# Nanobody swaps against pear profilin

A tyrosine on a helix of profilin, an actin-binding protein from pear (Pyrus communis), lay amid this site's aromatic and charged side chains.

Target: SWQAYVDDHLMCDIDGHHLTAAAILGHDGSVWAQSSTFPKFKPEEITAIMKDFDEPGSLAPTGLHLGGTKYMVIQGEGGAVIRGKKGSGGVTVKKTSQALVFGIYEEPLTPGQCNMIVERLGDYLIDQGL

Starting nanobody: DVQLVESGGGSVQAGGSLRLSCAASGKTSRIRTMGWFRQAPGKEREGVAAGNIGSDFTYYADSVKGRFTVSLDNAENTVYLQMNSLKPEDTALYYCAAFLYPAFKRFSERFVDYWGQGTQVTVSS

Here is the predicted structure of the unmutated complex.
Amino acid sequence: SWQAYVDDHLMCDIDGHHLTAAAILGHDGSVWAQSSTFPKFKPEEITAIMKDFDEPGSLAPTGLHLGGTKYMVIQGEGGAVIRGKKGSGGVTVKKTSQALVFGIYEEPLTPGQCNMIVERLGDYLIDQGL
Amino acid sequence: DVQLVESGGGSVQAGGSLRLSCAASGKTSRIRTMGWFRQAPGKEREGVAAGNIGSDFTYYADSVKGRFTVSLDNAENTVYLQMNSLKPEDTALYYCAAFLYPAFKRFSERFVDYWGQGTQVTVSS
Repeated sequence: SWQAYVDDHLMCDIDGHHLTAAAILGHDGSVWAQSSTFPKFKPEEITAIMKDFDEPGSLAPTGLHLGGTKYMVIQGEGGAVIRGKKGSGGVTVKKTSQALVFGIYEEPLTPGQCNMIVERLGDYLIDQGL
Repeated sequence: DVQLVESGGGSVQAGGSLRLSCAASGKTSRIRTMGWFRQAPGKEREGVAAGNIGSDFTYYADSVKGRFTVSLDNAENTVYLQMNSLKPEDTALYYCAAFLYPAFKRFSERFVDYWGQGTQVTVSS
């Protein structure tokens, strides 16, 4: 099930810690699965994220908004990965052919650990044609 | 922390049958997909058959459909490959493989988390 991807492979243990929240959404913002901690988001937040994937850089002036939280957009991979930072935490969004994979972290998890977890799953889904 | 041990390989005449088994031991609770790859001399390793833990999903390579059957024993953390109507082209080193992700459409070597040592299957004409 999609929930197993979130529970077992995004919210997995990493040296005694885990992501704060995670989700797999369709490109239209529909929820395929999410952790119980994933913030309630607005449809326009997902639309804006998808616009940045289509037109890289569109979020940089205004930030990435998710669940009312604003993240400073940092260097990503245009069309594939958007990374955001807020204080000691952040977010990684990986786009696949059909989905968006989200990971939200706080210290002691590092941005690199979040990126690795989110992007590995995203790459696997791409391999599966998703 | 996961070990995969294959058994059941050997030599058989064309038209014959063999049954491979692969037992997983160690930290097996995270395994979601188990299955088989094979590598014939001079060829790239290819996925043969796979199944997911806790679902009815199965994958078969086109070359083995209708002849091979994969099955899983969740209680024993064991995957089996029943190989019927064997052909000389099936001669290969067969590897057990395990994924931490459930499969949907493909059984791709790139994402294998654990490999067995391989067991030889030889089919003489």

That tyrosine, Y124, shared the site with neighbours on its helix and with Y5, D8 and H9 near profilin's N-terminus. The nanobody approached mainly through CDR3, which held every swapped position except 28 and 32 in CDR1. Numbering is sequential along each chain.

All structures and outcomes were computed, and none was tested experimentally. Each trial altered the baseline, the best design up to then.

## Trial 1: P to F at position 102, D to L at position 113

P102 packed on profilin's Y5 and made backbone hydrogen bonds to Y5 and Y124, while D113 formed a salt bridge with profilin's R120. The variant was a weaker predicted binder than the baseline and had no reliable pose. Crowding at 102 or the lost charge at 113 could have been responsible.

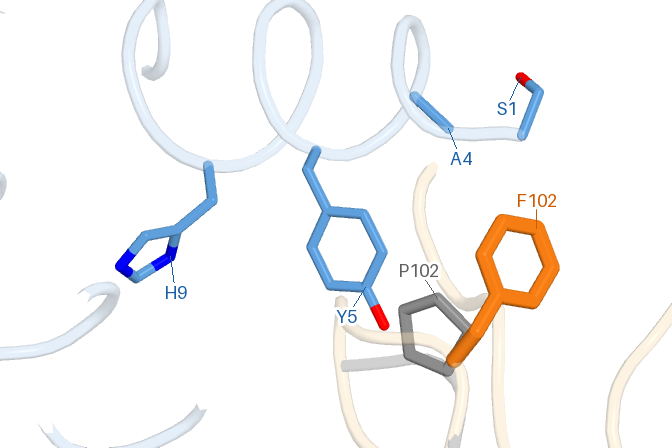
P to F at position 102 near profilin's Y5 and H9, with the old side chain gray, the new one orange and target residues blue. Here and below, any dashes link polar atoms that lie close in one sampled model; a bond that most other predictions lack is treated as absent in the text.

## Trial 2: F to W at position 99, F to L at position 111

F99 rested on the target's Y124, and F111 on its D123, Y124 and D127. These swaps were expected to weaken the complex. The model could not place the variant confidently; either change may have spoiled the fit around Y124.

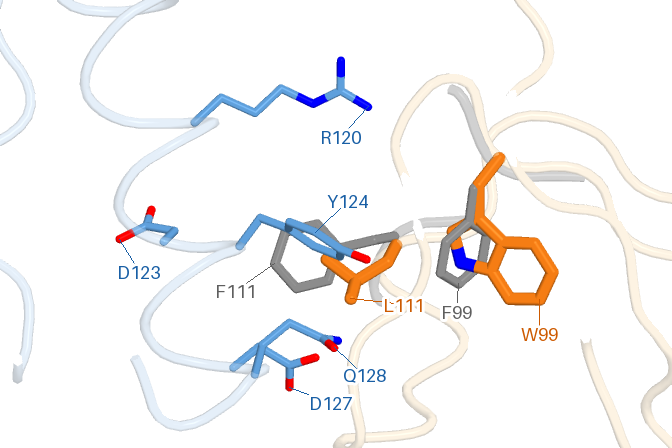
F to W at position 99 and F to L at position 111, overlaid on the earlier pose near profilin's D123, Y124 and D127.

## Trial 3: P to L at position 102, F to L at position 111

P102 lay against profilin's Y5, and F111 against the helix bearing Y124. With both leucines, the modelled complex appeared less stable than the baseline. Its pose was uncertain, and extra bulk at 102 could not be separated from losing the ring at 111.

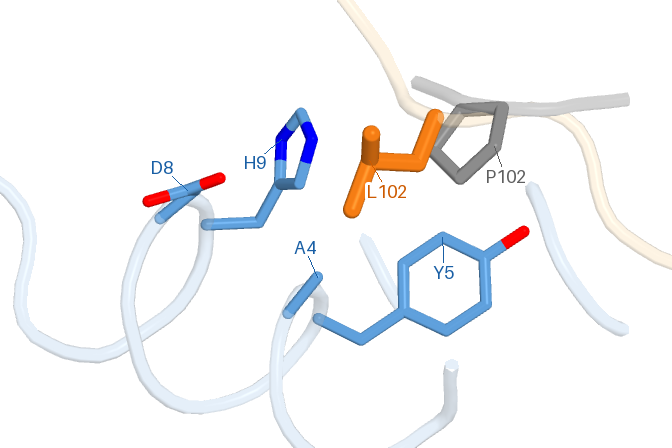
P to L at position 102 near profilin's Y5, D8 and H9.

## Trial 4: L to M at position 100, Y to W at position 101, R to M at position 110

L100's backbone hydrogen-bonded to the target's H9. Y101 packed among the target's Y5, H9, L121 and Y124, and R110 paired with its D123. By the model's reckoning, this variant bound more weakly. No dependable pose emerged, possibly because tryptophan was too large or methionine could not replace the salt bridge.

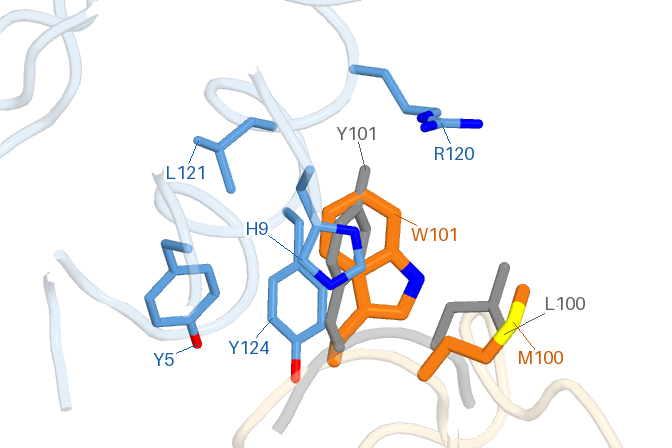
L to M at position 100 and Y to W at position 101 near profilin's H9, L121 and Y124.

## Trial 5: F to I at position 104

F104 packed on profilin's Y5 and L130, with a backbone hydrogen bond to Q128. The isoleucine variant was a stronger predicted binder and became the baseline. I104 kept those contacts and also packed on Q128, while the nanobody's R106 gained packing and a hydrogen bond there. The smaller, branched side chain probably let the loop settle closer.

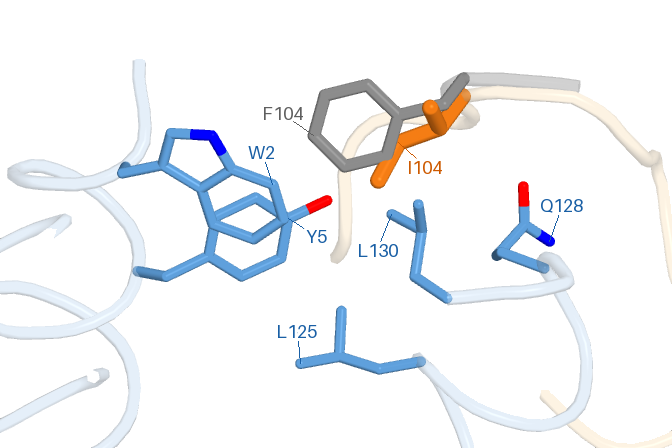
F to I at position 104 near profilin's Y5, Q128 and L130.

## Trial 6: R to K at position 106

R106 hydrogen-bonded to the backbone of the target's D127 and Q128 and packed on Q128. The swap was expected to leave binding about unchanged, so the baseline stayed. K106 kept the bond to D127 and its own backbone bond to Q128, but lost the other Q128 contacts, suggesting they mattered little.

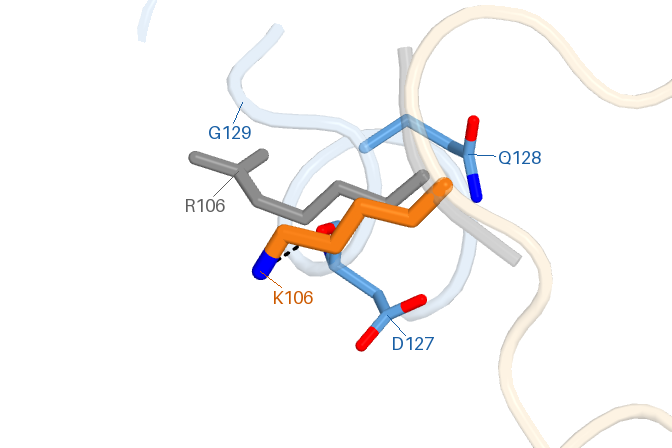
R to K at position 106 near profilin's D127 and Q128.

## Trial 7: A to L at position 103

A103 only grazed profilin's Y124 and Q128. Carrying leucine, the modelled complex appeared more stable, and the swap was kept. L103 was just as peripheral, and the nanobody's S108 lost its hydrogen bond to profilin's D127, so the contacts did not explain the gain.

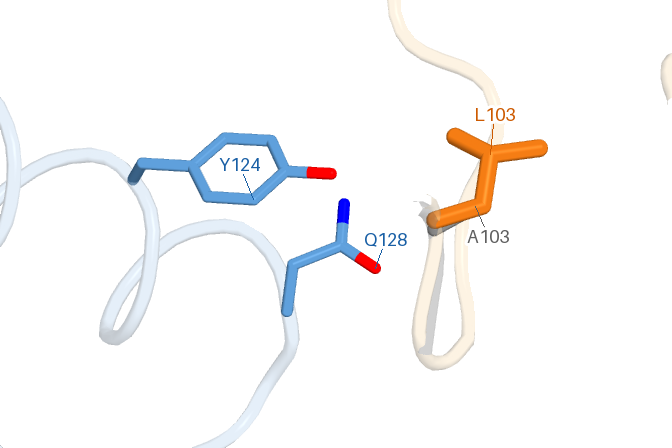
A to L at position 103 near profilin's Y124 and Q128.

## Trial 8: F to G at position 99, Y to F at position 101, R to K at position 106

F99 by now had no consistent target contact. Y101 packed on profilin's H9, R120, L121 and Y124, and R106 engaged its D127 and Q128. The model judged this variant a stronger binder, and all three swaps were carried forward.

F101 added packing on Y5, K106 packed on D127 rather than Q128, and S108 regained its bond to D127. G99 stayed clear of profilin. Dropping the hydroxyl at 101 may have suited that largely hydrophobic groove, though the swap was never isolated.

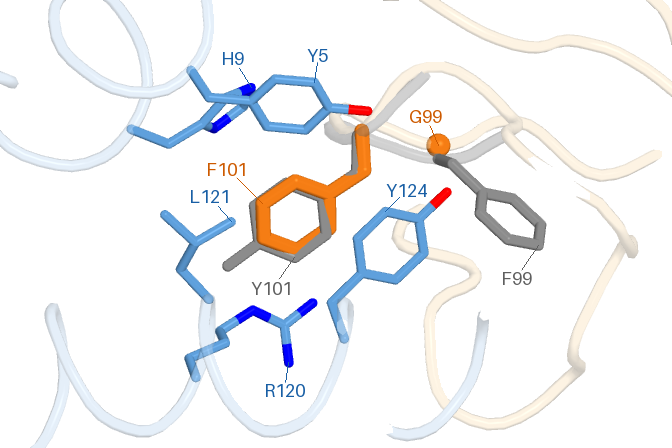
F to G at position 99 and Y to F at position 101 near profilin's Y5, L121 and Y124.

## Trial 9: F to H at position 111

F111 lay across the target's R120, D123, Y124 and D127. The histidine variant was a far weaker predicted binder, with no trustworthy pose. A smaller, polar ring probably covered this helix face poorly.

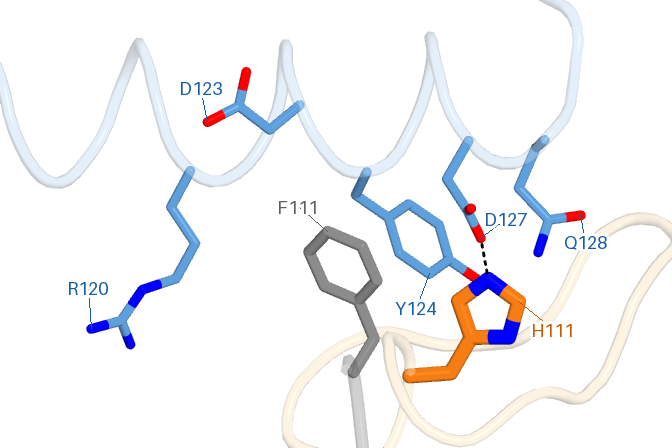
F to H at position 111 near profilin's R120, D123, Y124 and D127.

## Trial 10: I to F at position 104, R to G at position 110, F to Y at position 111

I104 touched profilin's Q128 and L130, R110 paired with its D123, and F111 covered the adjoining helix face. The combination was expected to weaken the complex greatly, and its placement was unresolved. Undoing the gain at 104, losing a salt bridge and adding a hydroxyl at 111 could each have contributed.

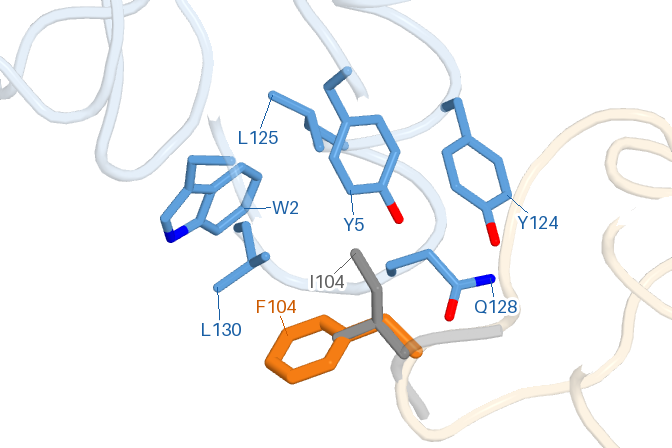
I to F at position 104, overlaid on the earlier pose near profilin's Y5, Q128 and L130.

## Trial 11: T to I at position 28, P to A at position 102

T28 had no lasting target contact. P102 packed on profilin's Y5 and bonded through its backbone to Y5 and Y124. With these swaps the modelled complex appeared more stable, making this the baseline.

A102 kept the backbone bonds without the packing, and I28 remained off the interface. Given the earlier phenylalanine and leucine variants, position 102 plausibly suited a small residue, although I28 may have contributed indirectly.

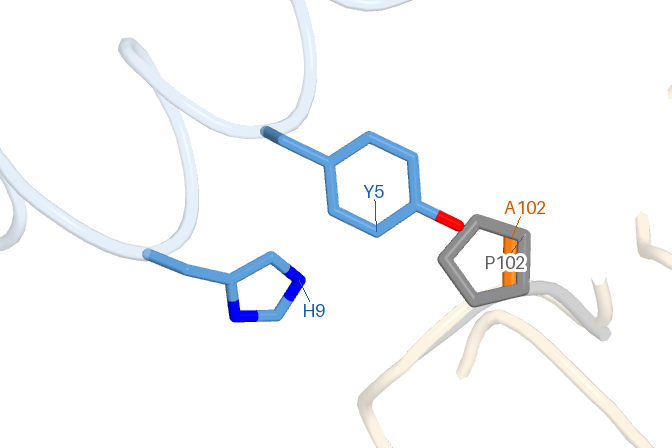
P to A at position 102 near profilin's Y5 and H9.

## Trial 12: R to H at position 32, L to Y at position 103, F to Y at position 111

R32 formed a salt bridge with the target's D8, L103 brushed its Y5 and Y124, and F111 packed on its D123, Y124 and D127. By the model's reckoning, the variant bound far more weakly. Without a credible pose, the lost charge at 32 and both new tyrosines remained suspects.

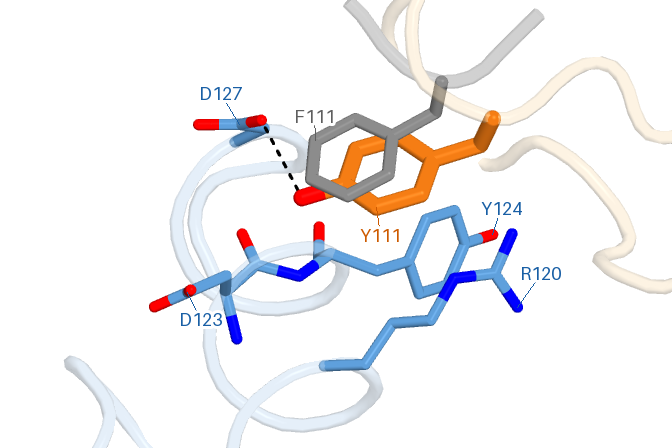
F to Y at position 111 near profilin's D123, Y124 and D127.

## Trial 13: F to L at position 101, I to V at position 104, S to G at position 108

F101 filled the groove between profilin's helices, I104 packed on its Y5, Y124, Q128 and L130, and S108 hydrogen-bonded to its D127. This variant was a much weaker predicted binder and could not be positioned reliably. Every swap shrank a side chain, perhaps leaving the interface underfilled.

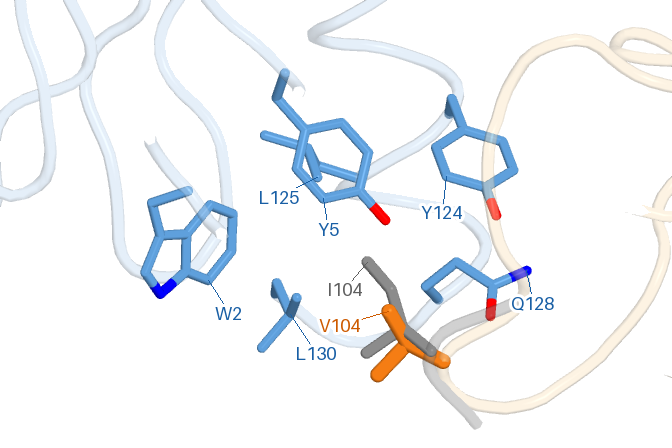
I to V at position 104 near profilin's Y5, Y124 and L130.

## Trial 14: F to L at position 101, I to V at position 104, F to H at position 111

F101, I104 and F111 all packed on the target's Y124. Together the swaps were expected to weaken the complex sharply, and the pose was doubtful. Histidine at 111 had been costly alone, so this revealed little about the other two.

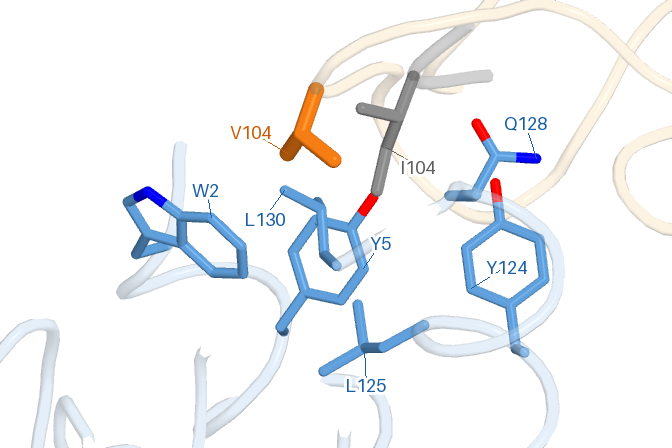
I to V at position 104 near profilin's Y124, Q128 and L130.

## Trial 15: R to Y at position 32

R32 paired with profilin's D8. Carrying tyrosine, the modelled complex appeared far less stable. Y32 hydrogen-bonded to D8 and packed on H9, while the nanobody's I104 lost contact with profilin's Y124. A neutral hydrogen bond apparently could not replace the salt bridge.

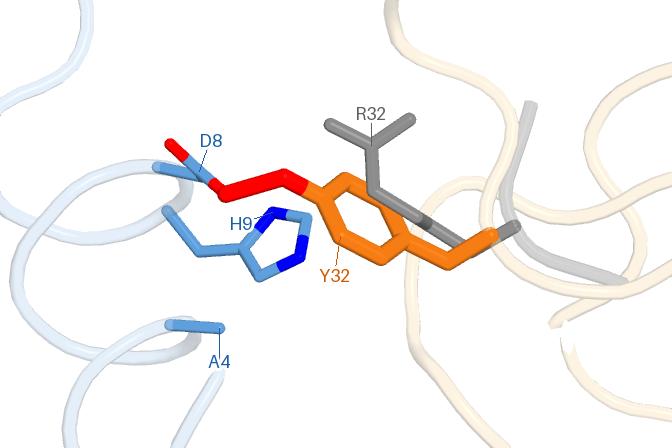
R to Y at position 32 near profilin's D8 and H9.

## Trial 16: R to Y at position 32, L to R at position 100

R32 bridged to the target's D8, and L100's backbone bonded to its H9. The model rated this variant a far weaker binder. Y32 merely packed on D8 and H9, and R100 sat near profilin's R120. Repulsion between those arginines was plausible, but the swap at 32 had already been damaging alone.

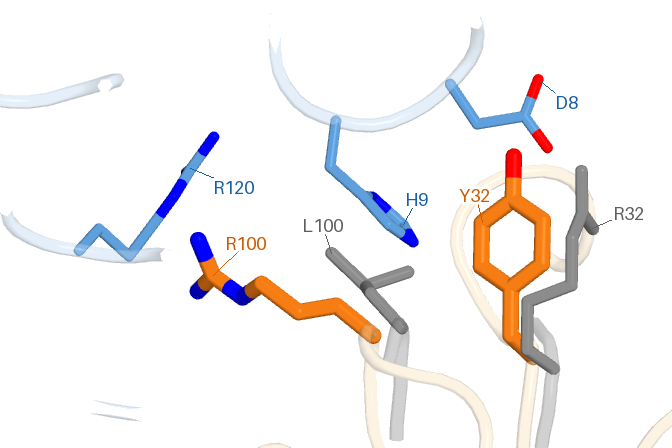
R to Y at position 32 and L to R at position 100 near profilin's D8, H9 and R120.

## The resulting design

The best design came from trial 11 and differed from the start by I28, G99, F101, A102, L103, I104 and K106. It was predicted to bind far better than the starting nanobody, with moderate confidence in its interface.

Final nanobody: DVQLVESGGGSVQAGGSLRLSCAASGKISRIRTMGWFRQAPGKEREGVAAGNIGSDFTYYADSVKGRFTVSLDNAENTVYLQMNSLKPEDTALYYCAAGLFALIKKFSERFVDYWGQGTQVTVSS

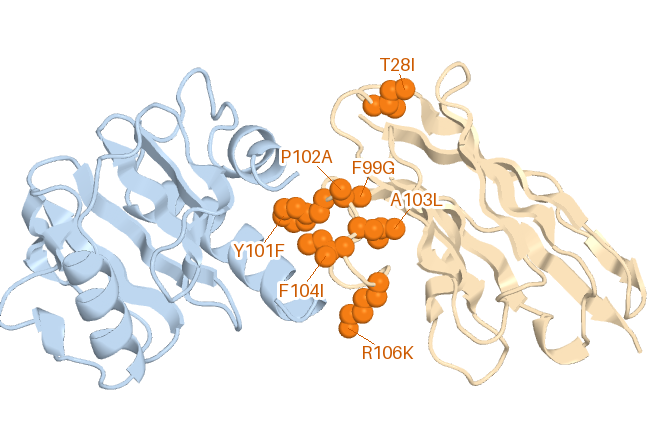
The final complex, with profilin pale blue, the nanobody pale orange and side chains that differ from the start as orange spheres.

## What this target favored

The predictions favored hydrophobic packing around profilin's Y5 and Y124: phenylalanine at nanobody position 101, isoleucine at 104 and phenylalanine at 111. A small residue at 102 appeared to suit the backbone bonding there. At the edges, the favored design paired R32 with profilin's D8, and R110 and S108 with its D123 and D127. Position 106 accepted arginine or lysine.

The clearest predicted penalties came from replacing R32 with tyrosine or F111 with histidine. Combined swaps also argued, less directly, against bulk at 102, tryptophan or leucine at 101, leucine or tyrosine at 111, an uncharged residue at 110, and a positive charge at 100 beside profilin's R120.